The binder, a nanobody, covered a patch of helix, strand and loop on an antibiotic biosynthesis monooxygenase from Kouleothrix sp. Its CDR1, CDR2 and framework lay mainly against the helical part, while CDR3 ran alongside an arginine-rich stretch of loop and strand. All structures and outcomes here came from computation, and none from an assay.

Target sequence: MIALTVSIEVLPEHIDAFIAATLANAHGARSEPGNLRFDVLRAEDNPQHFTLYEVYASAEALAAHRETPHYQRWLADVTPWMARPRTRVISQLLFFGDAAIH

Starting nanobody: QVQLVESGGGLVQAGGSLRLSCAASGSIISRNFTGWYRQAPGKQRELVAAIFPNGSTIYADSVKGRFTISRDNAKNTVYLQMNSLKPGDTAVYYCNLLEDGRYTDNNYWGQGTQVTVSS

This is the structural model for those sequences.
């Protein structure tokens, strides 16, 4: 399993559009057979800062995500709204929490 | 490190055509997301068209059927063919290239080329 923590800074005038586009991508990602988690977080003390927490079954599953229409639409839409290039931390899963109702 | 040079903008009458070119330094067009964005005065920069490494394309609804994005990997160049131009297409057009890195993306923008469509 591959876990990603993605950090994104969003220009203030684009925050609402970024949220909408990113939630659409999140719903698409959750339909992928190789996606195990896709969380969208907004920092309370910096409302321009977002964290995406993503878990994929394998490197191949992550590569497949990047070929999907919902990811490609997201990337094309949000690229001009980022204040700087997004960054990632790649992590080992030491404990995988389940969804609250599952 | 990557430089993007746009060309092909200018003044054209409504109904006319222009072809924009974006030449990249280095052989990176085939391996990366590339796209065209535009910004009219007083408006936000918006997607026009994009092309992905696998050849998939995306168009803004306002340009579908009129604009075509393409690339020539041997020339390391991305094109935007703009047909049936309307005054509402008047904007500065920017080329974008995004290298999707393992830890950090590299995001490159050209300086822009003006397109003016007169009625």
């Amino acid at each position: 399993m591959i876990a990603l923590t993605v950090s994104i800074e969003v220009l203030p005038e684009h925050i609402d559009a970024f949220i909408a586009a990113t939630l659409a991508n999140a719903h698409g990602a959750r339909s992928e057979p190789g996606n195990l988690r896709f969380d969208v977080l907004r920092a309370e003390d910096n409302p321009q800062h977002f964290t995406l927490y993503e878990v994929y079954a394998s490197a191949e599953a992550l590569a497949a995500h990047r070929e999907t229409p919902h990811y490609q639409r997201w990337l094309a839409d949000v690229t001009p709204w980022m204040a700087r290039p997004r960054t990632r931390v790649i992590s080992q899963l030491l404990f995988f929490g389940d969804a609250a109702i599952h | 490190q990557v430089q993007l040079v746009e060309s092909g903008g200018g003044l054209v009458q409504a109904g006319g055509s222009l072809r924009l070119s974006c030449a990249a330094s280095g052989s990176i067009i085939s391996r990366n997301f590339t796209g065209w964005y535009r910004q009219a005065p007083g408006k936000q920069r918006e997607l026009v068209a994009a092309i992905f490494p696998n050849g998939s394309t995306i168009y803004a609804d306002s340009v579908k059927g009129r604009f075509t994005i393409s690339r020539d990997n041997a020339k390391n160049t991305v094109y935007l063919q703009m047909n049936s131009l309307k005054p509402g297409d008047t904007a500065v057009y920017y080329c974008n290239l995004l290298e999707d890195g393992r830890y950090t993306d590299n995001n490159y923008w050209g300086q822009g080329t003006q397109v003016t469509v007169s009625s």

Residues are numbered sequentially along each chain, without an antibody numbering scheme. Each variant was built on and compared with the incumbent, the best design up to that point.

## Variant 1: position 58

Introducing Ile58 to Tyr into CDR2 greatly decreased the binder's predicted affinity. The isoleucine had rested against the target's helical Gln72 and Arg73, whereas the variant could not be placed reliably on the target. The larger ring may have been too bulky there. The starting design remained the incumbent.

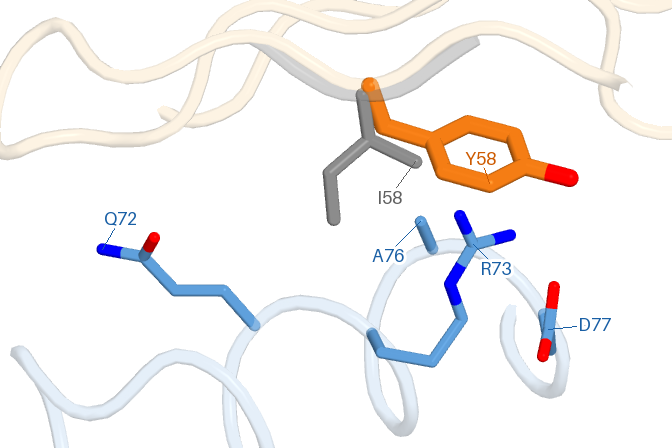
Ile58 to Tyr laid onto the incumbent's pose, with the old side chain gray, the new one orange and target residues Gln72, Arg73, Ala76 and Asp77 blue. Throughout, dashed lines are the polar contacts of just the one model drawn; the text counts only contacts that most of the models share.

## Variant 2: position 104

Thr104 to Ile, in CDR3, was a neutral substitution for predicted binding. Threonine had touched the target's Thr87, and the more hydrophobic isoleucine reached its Pro85 as well. Elsewhere, the binder's framework Gln44 gained a hydrogen bond to the target's His14. The additions brought no clear benefit, and the substitution was not kept.

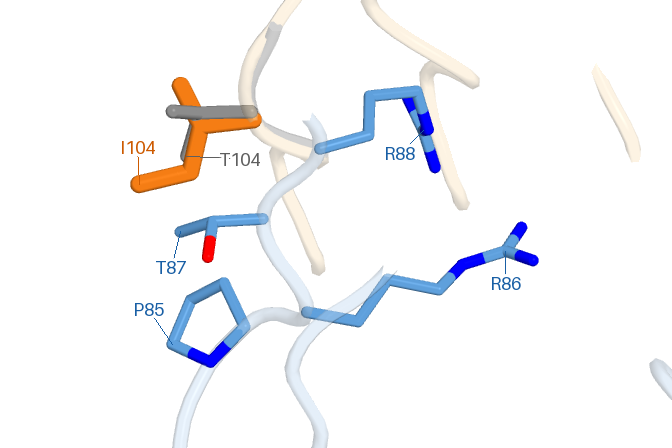
Thr104 to Ile beside target residues Pro85, Arg86, Thr87 and Arg88.

## Variant 3: positions 52, 96, 102 and 103

For Phe52 to Glu, Asn96 to Asp, Arg102 to Pro and Tyr103 to Phe together, the model gave severely impaired binding, with no dependable pose. In the incumbent, Phe52 had lain against the target's Gln72, Asn96 had grazed its Thr79, Arg102 had met its Ile90, and Tyr103 had paired backbones with its Arg88. Losing the CDR2 ring or constraining CDR3 with proline could each have hurt, but the effects could not be separated. All were discarded.

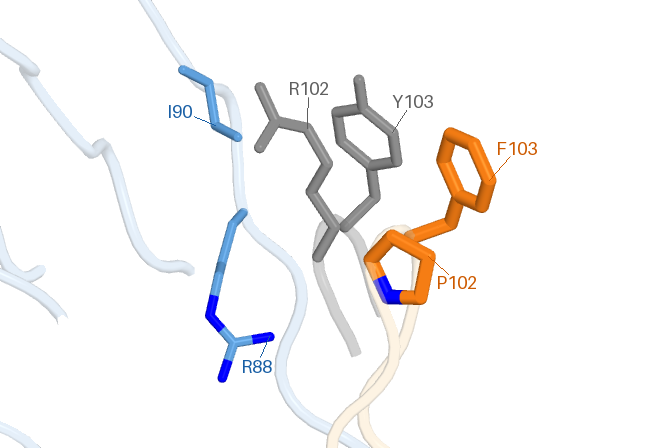
Tyr103 to Phe and Arg102 to Pro laid onto the incumbent's pose, near target Arg88 and Ile90.

## Variant 4: positions 33, 52, 56 and 103

Introducing Phe33 to Thr, Phe52 to Tyr, Ser56 to Gly and Tyr103 to Arg sharply lowered predicted affinity and left the binding mode uncertain. Phe33 in CDR1 had covered the target's Leu75 and Ala76, while Ser56 in CDR2 had only brushed its Gln72. Threonine offered less nonpolar surface, and the new arginine added positive charge near the target's Arg88. These were possible causes only, and the incumbent stood.

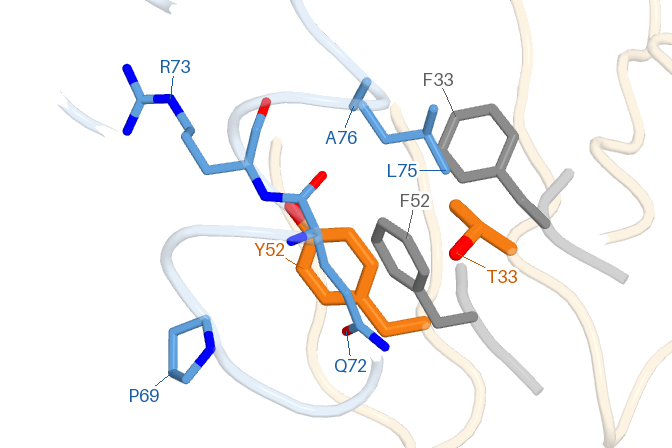
Phe52 to Tyr and Phe33 to Thr with target residues Pro69, Gln72, Arg73, Leu75 and Ala76.

## Variant 5: positions 54, 96, 98 and 100

The combination of Asn54 to His, Asn96 to Arg, Leu98 to Ile and Asp100 to Ser was a large downgrade to predicted binding. No credible complex emerged. Asn54 in CDR2 had hydrogen-bonded to the target's Glu67, and Leu98 in CDR3 had sat against its Leu75. Asp100, also in CDR3, had formed salt bridges with the target's Arg66, Arg86 and Arg88 and a hydrogen bond to its Tyr71. With so much changed at once, no single substitution could be blamed, and none was kept.

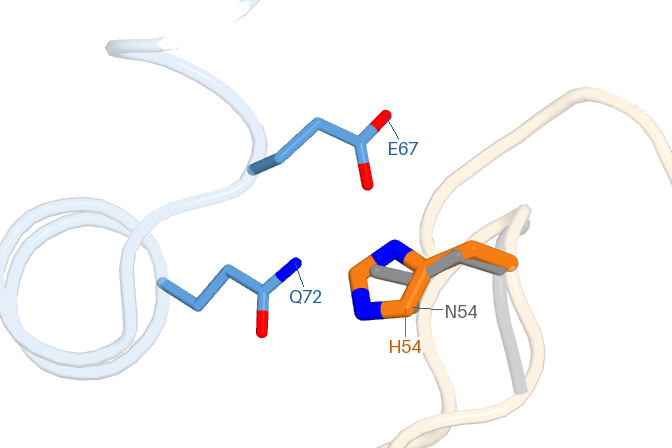
Asn54 to His laid onto the incumbent's pose, near target Glu67 and Gln72.

## Variant 6: position 54

The model's verdict on Asn54 to Tyr was impaired binding. Tyrosine still leaned on the target's Glu67 but lost the hydrogen bond that the short amide had made, which may explain the decline. The binder's Thr104 also left the target's Thr87. New hydrogen bonds from binder Gln44 to target His14 and binder Ser56 to target Gln72 did not compensate, so Asn54 stayed.

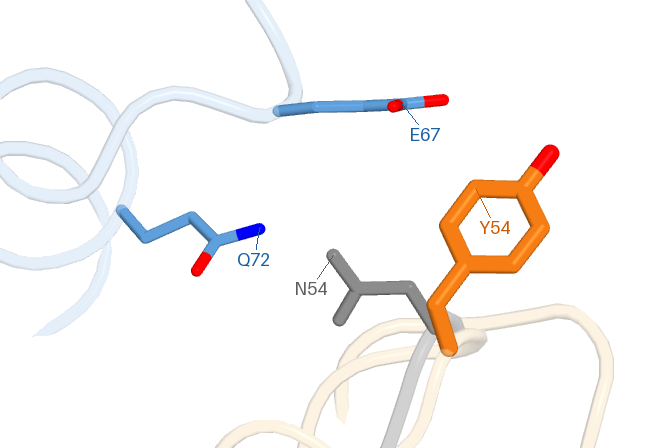
Asn54 to Tyr beside target Glu67 and Gln72.

## Variant 7: position 105

Introducing Asp105 to Gly into CDR3 decreased predicted affinity. The aspartate had paired its backbone with the target's Arg86 and formed salt bridges with that residue and Arg88. Glycine kept only glancing contact, and the neighbouring Thr104 came away from the target's Thr87. Lost charge pairing and a floppier loop probably outweighed new hydrogen bonds from binder Gln44 to target His14 and from the Asp100 backbone to target Arg66. The aspartate was retained.

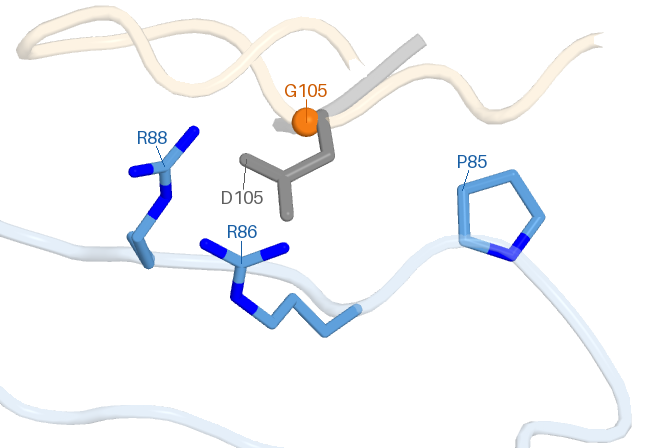
Asp105 to Gly near target Pro85, Arg86 and Arg88.

## Variant 8: position 98

Leu98 to Ser amounted to a major downgrade in computed binding. The leucine had made a hydrophobic contact with the target's Leu75, and without it the nanobody had no reliable placement. A small, polar serine presumably could not cover that patch of the helix, and it may also have given CDR3 less support. Leu98 stayed.

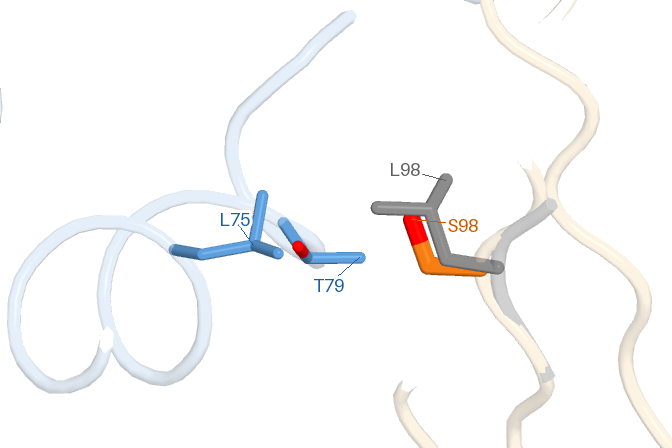
Leu98 to Ser laid onto the incumbent's pose, near target Leu75 and Thr79.

## Variant 9: position 52

For Phe52 to Asn, the model returned greatly impaired binding and no trustworthy pose. The phenylalanine had laid its ring against the target's Gln72. Although glutamine has a polar tip, its stem and flat amide can pack against an aromatic face, and asparagine probably offered too little surface to take over that role. The incumbent was unchanged.

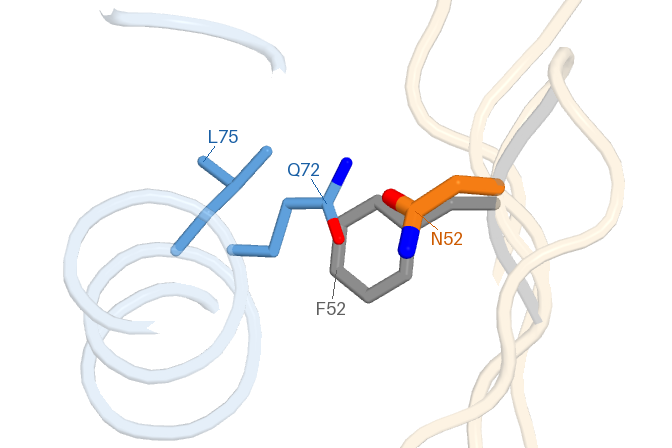
Phe52 to Asn beside target Gln72 and Leu75.

## Variant 10: position 101

Introducing Gly101 to Arg into CDR3 left predicted affinity essentially unchanged. Both residues hydrogen-bonded to the target's Arg88 through their backbone, so the side chain apparently mattered little, even when positively charged. The bond between binder Gln44 and target His14 appeared again, as it had in both neutral and weaker variants. Glycine was kept.

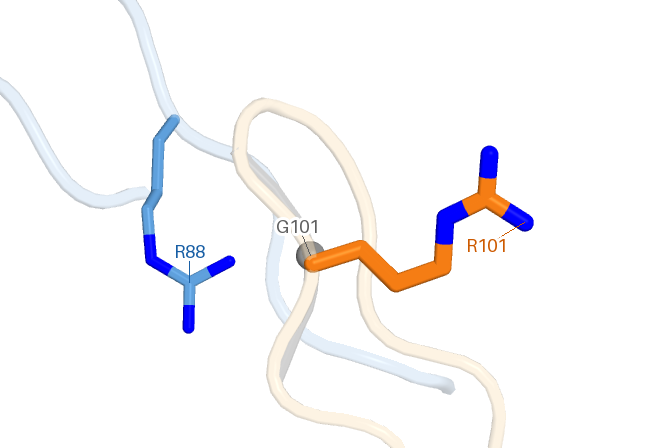
Gly101 to Arg next to target Arg88.

## Variant 11: position 103

Tyr103 to His was an upgrade to predicted binding. Histidine kept the same backbone pairing with the target's Arg88, so the local contacts did not explain the gain. Elsewhere, the backbone of binder Tyr59 gained a hydrogen bond to target Arg73, and binder Gln44 bonded to target His14. Meanwhile, Asp100 lost its salt bridge to target Arg88, and Arg102 moved off target Ile90. The nanobody may have settled a little differently, and this variant became the incumbent.

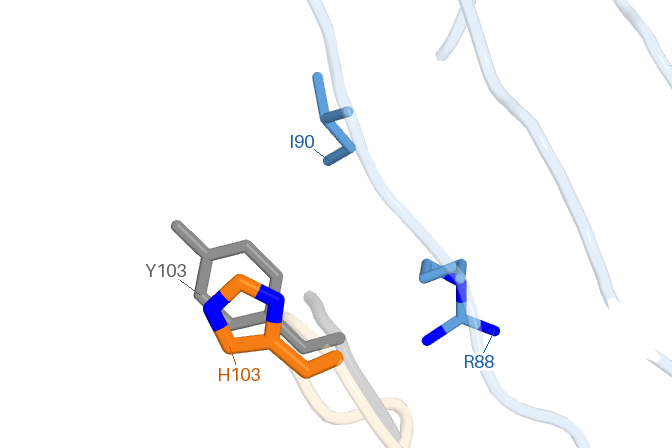
Tyr103 to His near target Arg88 and Ile90.

## Variant 12: position 59

With Tyr59 to Met in CDR2, modelled binding was about the same. The backbone hydrogen bond to the target's Arg73 gave way to a marginal contact. That suggested the bond was worth little and was unlikely to account for the preceding gain by itself. Tyr59 stayed.

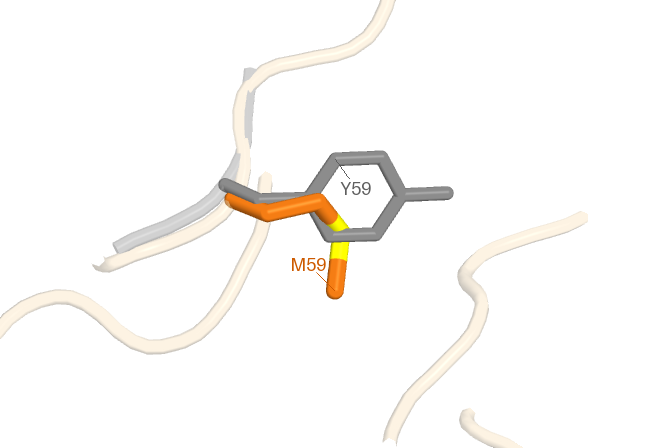
Tyr59 to Met, with no target residue close enough to be drawn.

## Variant 13: position 33

Introducing Phe33 to Leu decreased the binder's predicted affinity. Phenylalanine had spanned the target's Leu75 and Ala76, but leucine reached only Leu75. Being hydrophobic was apparently not enough, since the shorter, branched side chain left part of the patch uncovered. The substitution was dropped.

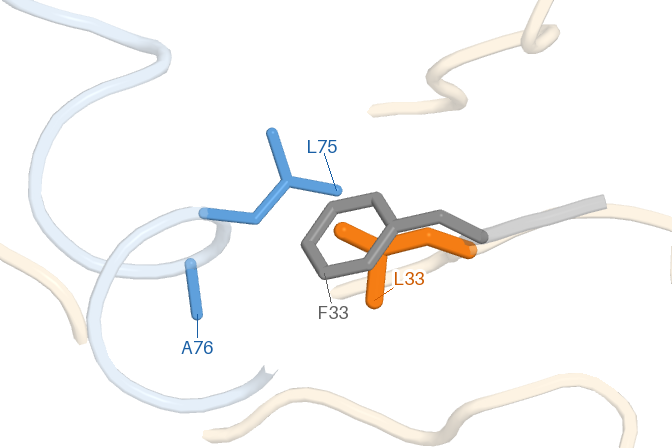
Phe33 to Leu beside target Leu75 and Ala76.

## Variant 14: position 105

Asp105 to Tyr proved a downgrade in predicted binding. Tyrosine preserved the backbone pairing with the target's Arg86, lay against its Arg86 and Arg88, and hydrogen-bonded to the latter, but could not form the aspartate's salt bridges. The binder's Asp100 also traded its bridge to Arg86 for one to Arg88. Together with the glycine result, this pointed to negative charge as the valuable feature at position 105, and Asp105 remained.

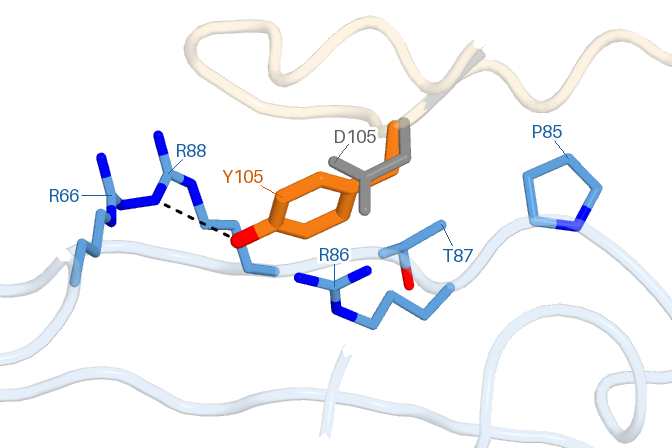
Asp105 to Tyr among target Arg66, Pro85, Arg86, Thr87 and Arg88.

## Variant 15: position 103

For His103 to Glu, the model showed largely unaltered binding. Glutamate held the same backbone pairing with the target's Arg88 and made no salt bridge to it. An acidic residue next to an arginine was evidently no guarantee of a gain. His103 was retained.

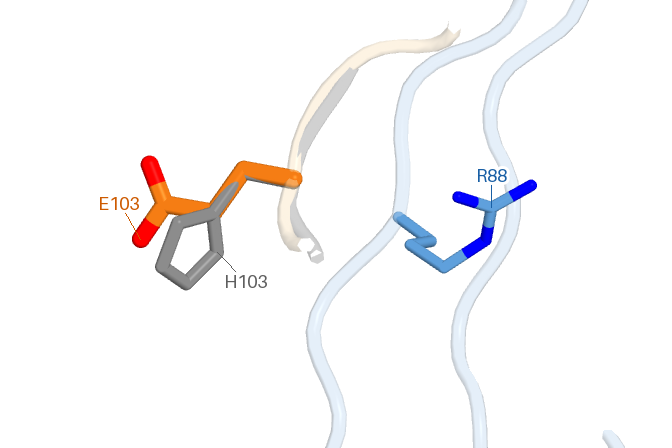
His103 to Glu next to target Arg88.

## Variant 16: position 58

Introducing Ile58 to Arg greatly reduced predicted affinity. The new arginine formed a salt bridge with the target's Asp77, but it brought its positive charge close to the target's Arg73 and gave up the contact with its Gln72. The backbone bond from binder Tyr59 to Arg73 disappeared too. Repulsion probably contributed, although the earlier tyrosine result suggested that bulk was also a problem. Ile58 stayed.

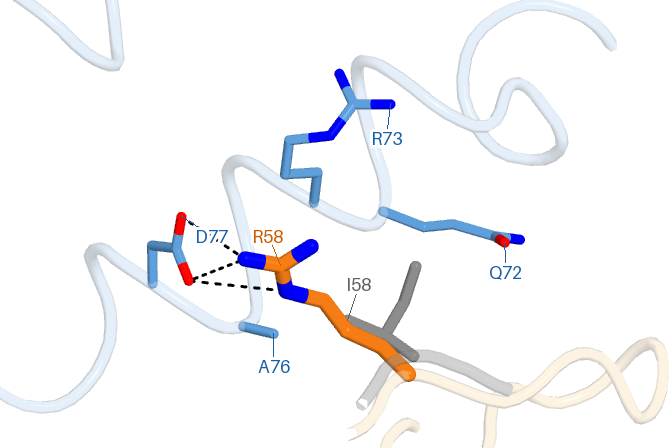
Ile58 to Arg among target Gln72, Arg73, Ala76 and Asp77.

## Variant 17: position 100

Asp100 to Leu came out as an upgrade to predicted binding. The aspartate's salt bridges to the target's Arg66 and Arg86 were lost, and leucine only skimmed those residues and the target's Tyr71 and Arg88. The binder's Arg102 regained its contact with target Ile90. The contacts gave no clear reason for the improvement, though the salt bridges may not have repaid the cost of stripping water from the aspartate. This variant became the incumbent.

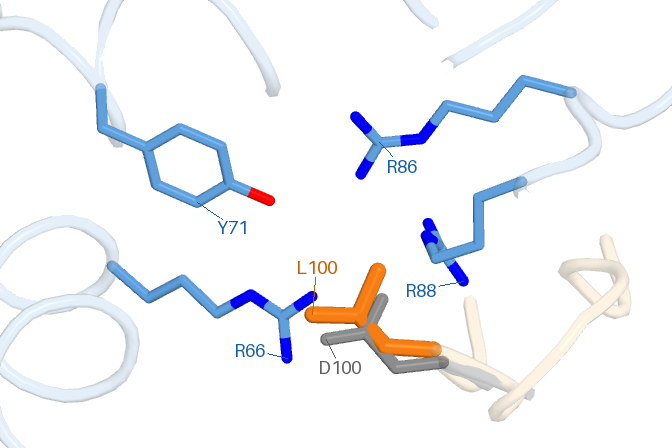
Asp100 to Leu among target Arg66, Tyr71, Arg86 and Arg88.

## Variant 18: positions 33, 56, 58 and 104

For Phe33 to Met, Ser56 to Asn, Ile58 to Val and Thr104 to Ile together, the model gave improved binding. Flexible methionine covered the target's Leu75 and Ala76, as phenylalanine had. Asn56 hydrogen-bonded to the target's Gln72, which serine had scarcely reached. Val58 nestled against the target's Gln72, Arg73 and Ala76, whereas isoleucine in the incumbent had met only Arg73. Ile104 added the target's Pro85 to the contact with Thr87, a change that had been neutral alone in an earlier background. No substitution could be credited individually, and all were carried forward.

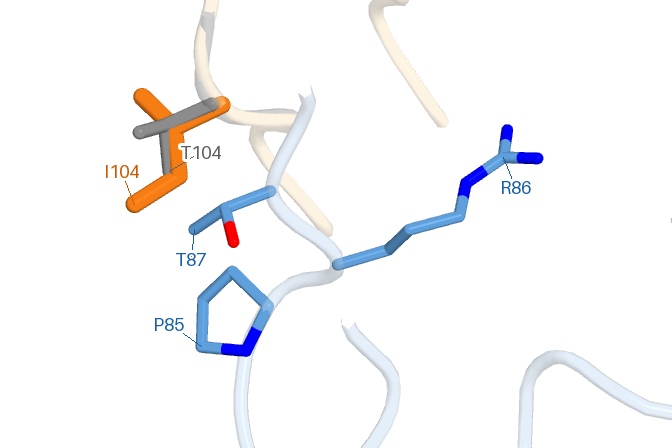
Thr104 to Ile beside target Pro85, Arg86 and Thr87.

## The resulting design and the target's preferences

Variant 18 was the best design overall, with a confidently modelled interface and predicted binding far better than at the start. It carried Met33, Asn56, Val58, Leu100, His103 and Ile104.

Final nanobody: QVQLVESGGGLVQAGGSLRLSCAASGSIISRNMTGWYRQAPGKQRELVAAIFPNGNTVYADSVKGRFTISRDNAKNTVYLQMNSLKPGDTAVYYCNLLELGRHIDNNYWGQGTQVTVSS

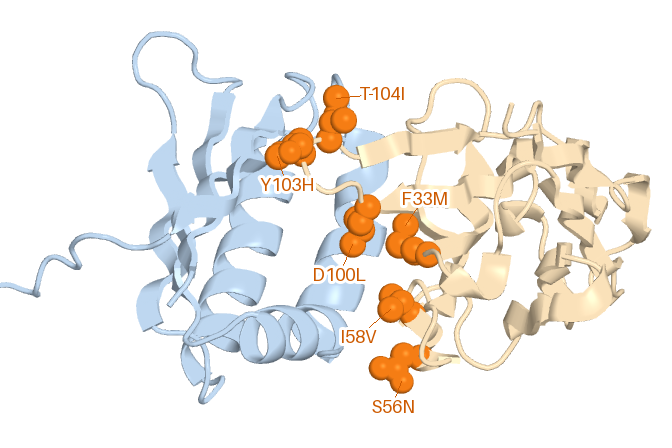
The final complex, with the target pale blue, the binder pale orange and side chains that differ from the start as orange spheres.

On the helical surface, the predictions favored well-fitted nonpolar side chains: Leu98 against the target's Leu75, Phe or Met at binder position 33 across its Leu75 and Ala76, Phe52 against its Gln72, and a compact Ile or Val at position 58 beside its Arg73. The framework's Tyr37, Leu47 and Trp109 completed the cover over the target's Ala76 and Pro80, but were never varied.

Along the target's Arg86 to Arg88, the predictions favored backbone hydrogen bonds from binder positions 101, 103 and 105, with an aspartate at 105. Acidic residues were not favored throughout, as Leu outperformed Asp at 100, and Glu only matched His at 103, where His had beaten Tyr. Binder positions 59, 101 and 104 tolerated the replacements tried.

The changes to avoid, on these predictions, were small polar residues at binder positions 52 and 98, bulky or positive ones at 58, leucine at 33, tyrosine at 54, and loss of the negative charge at 105.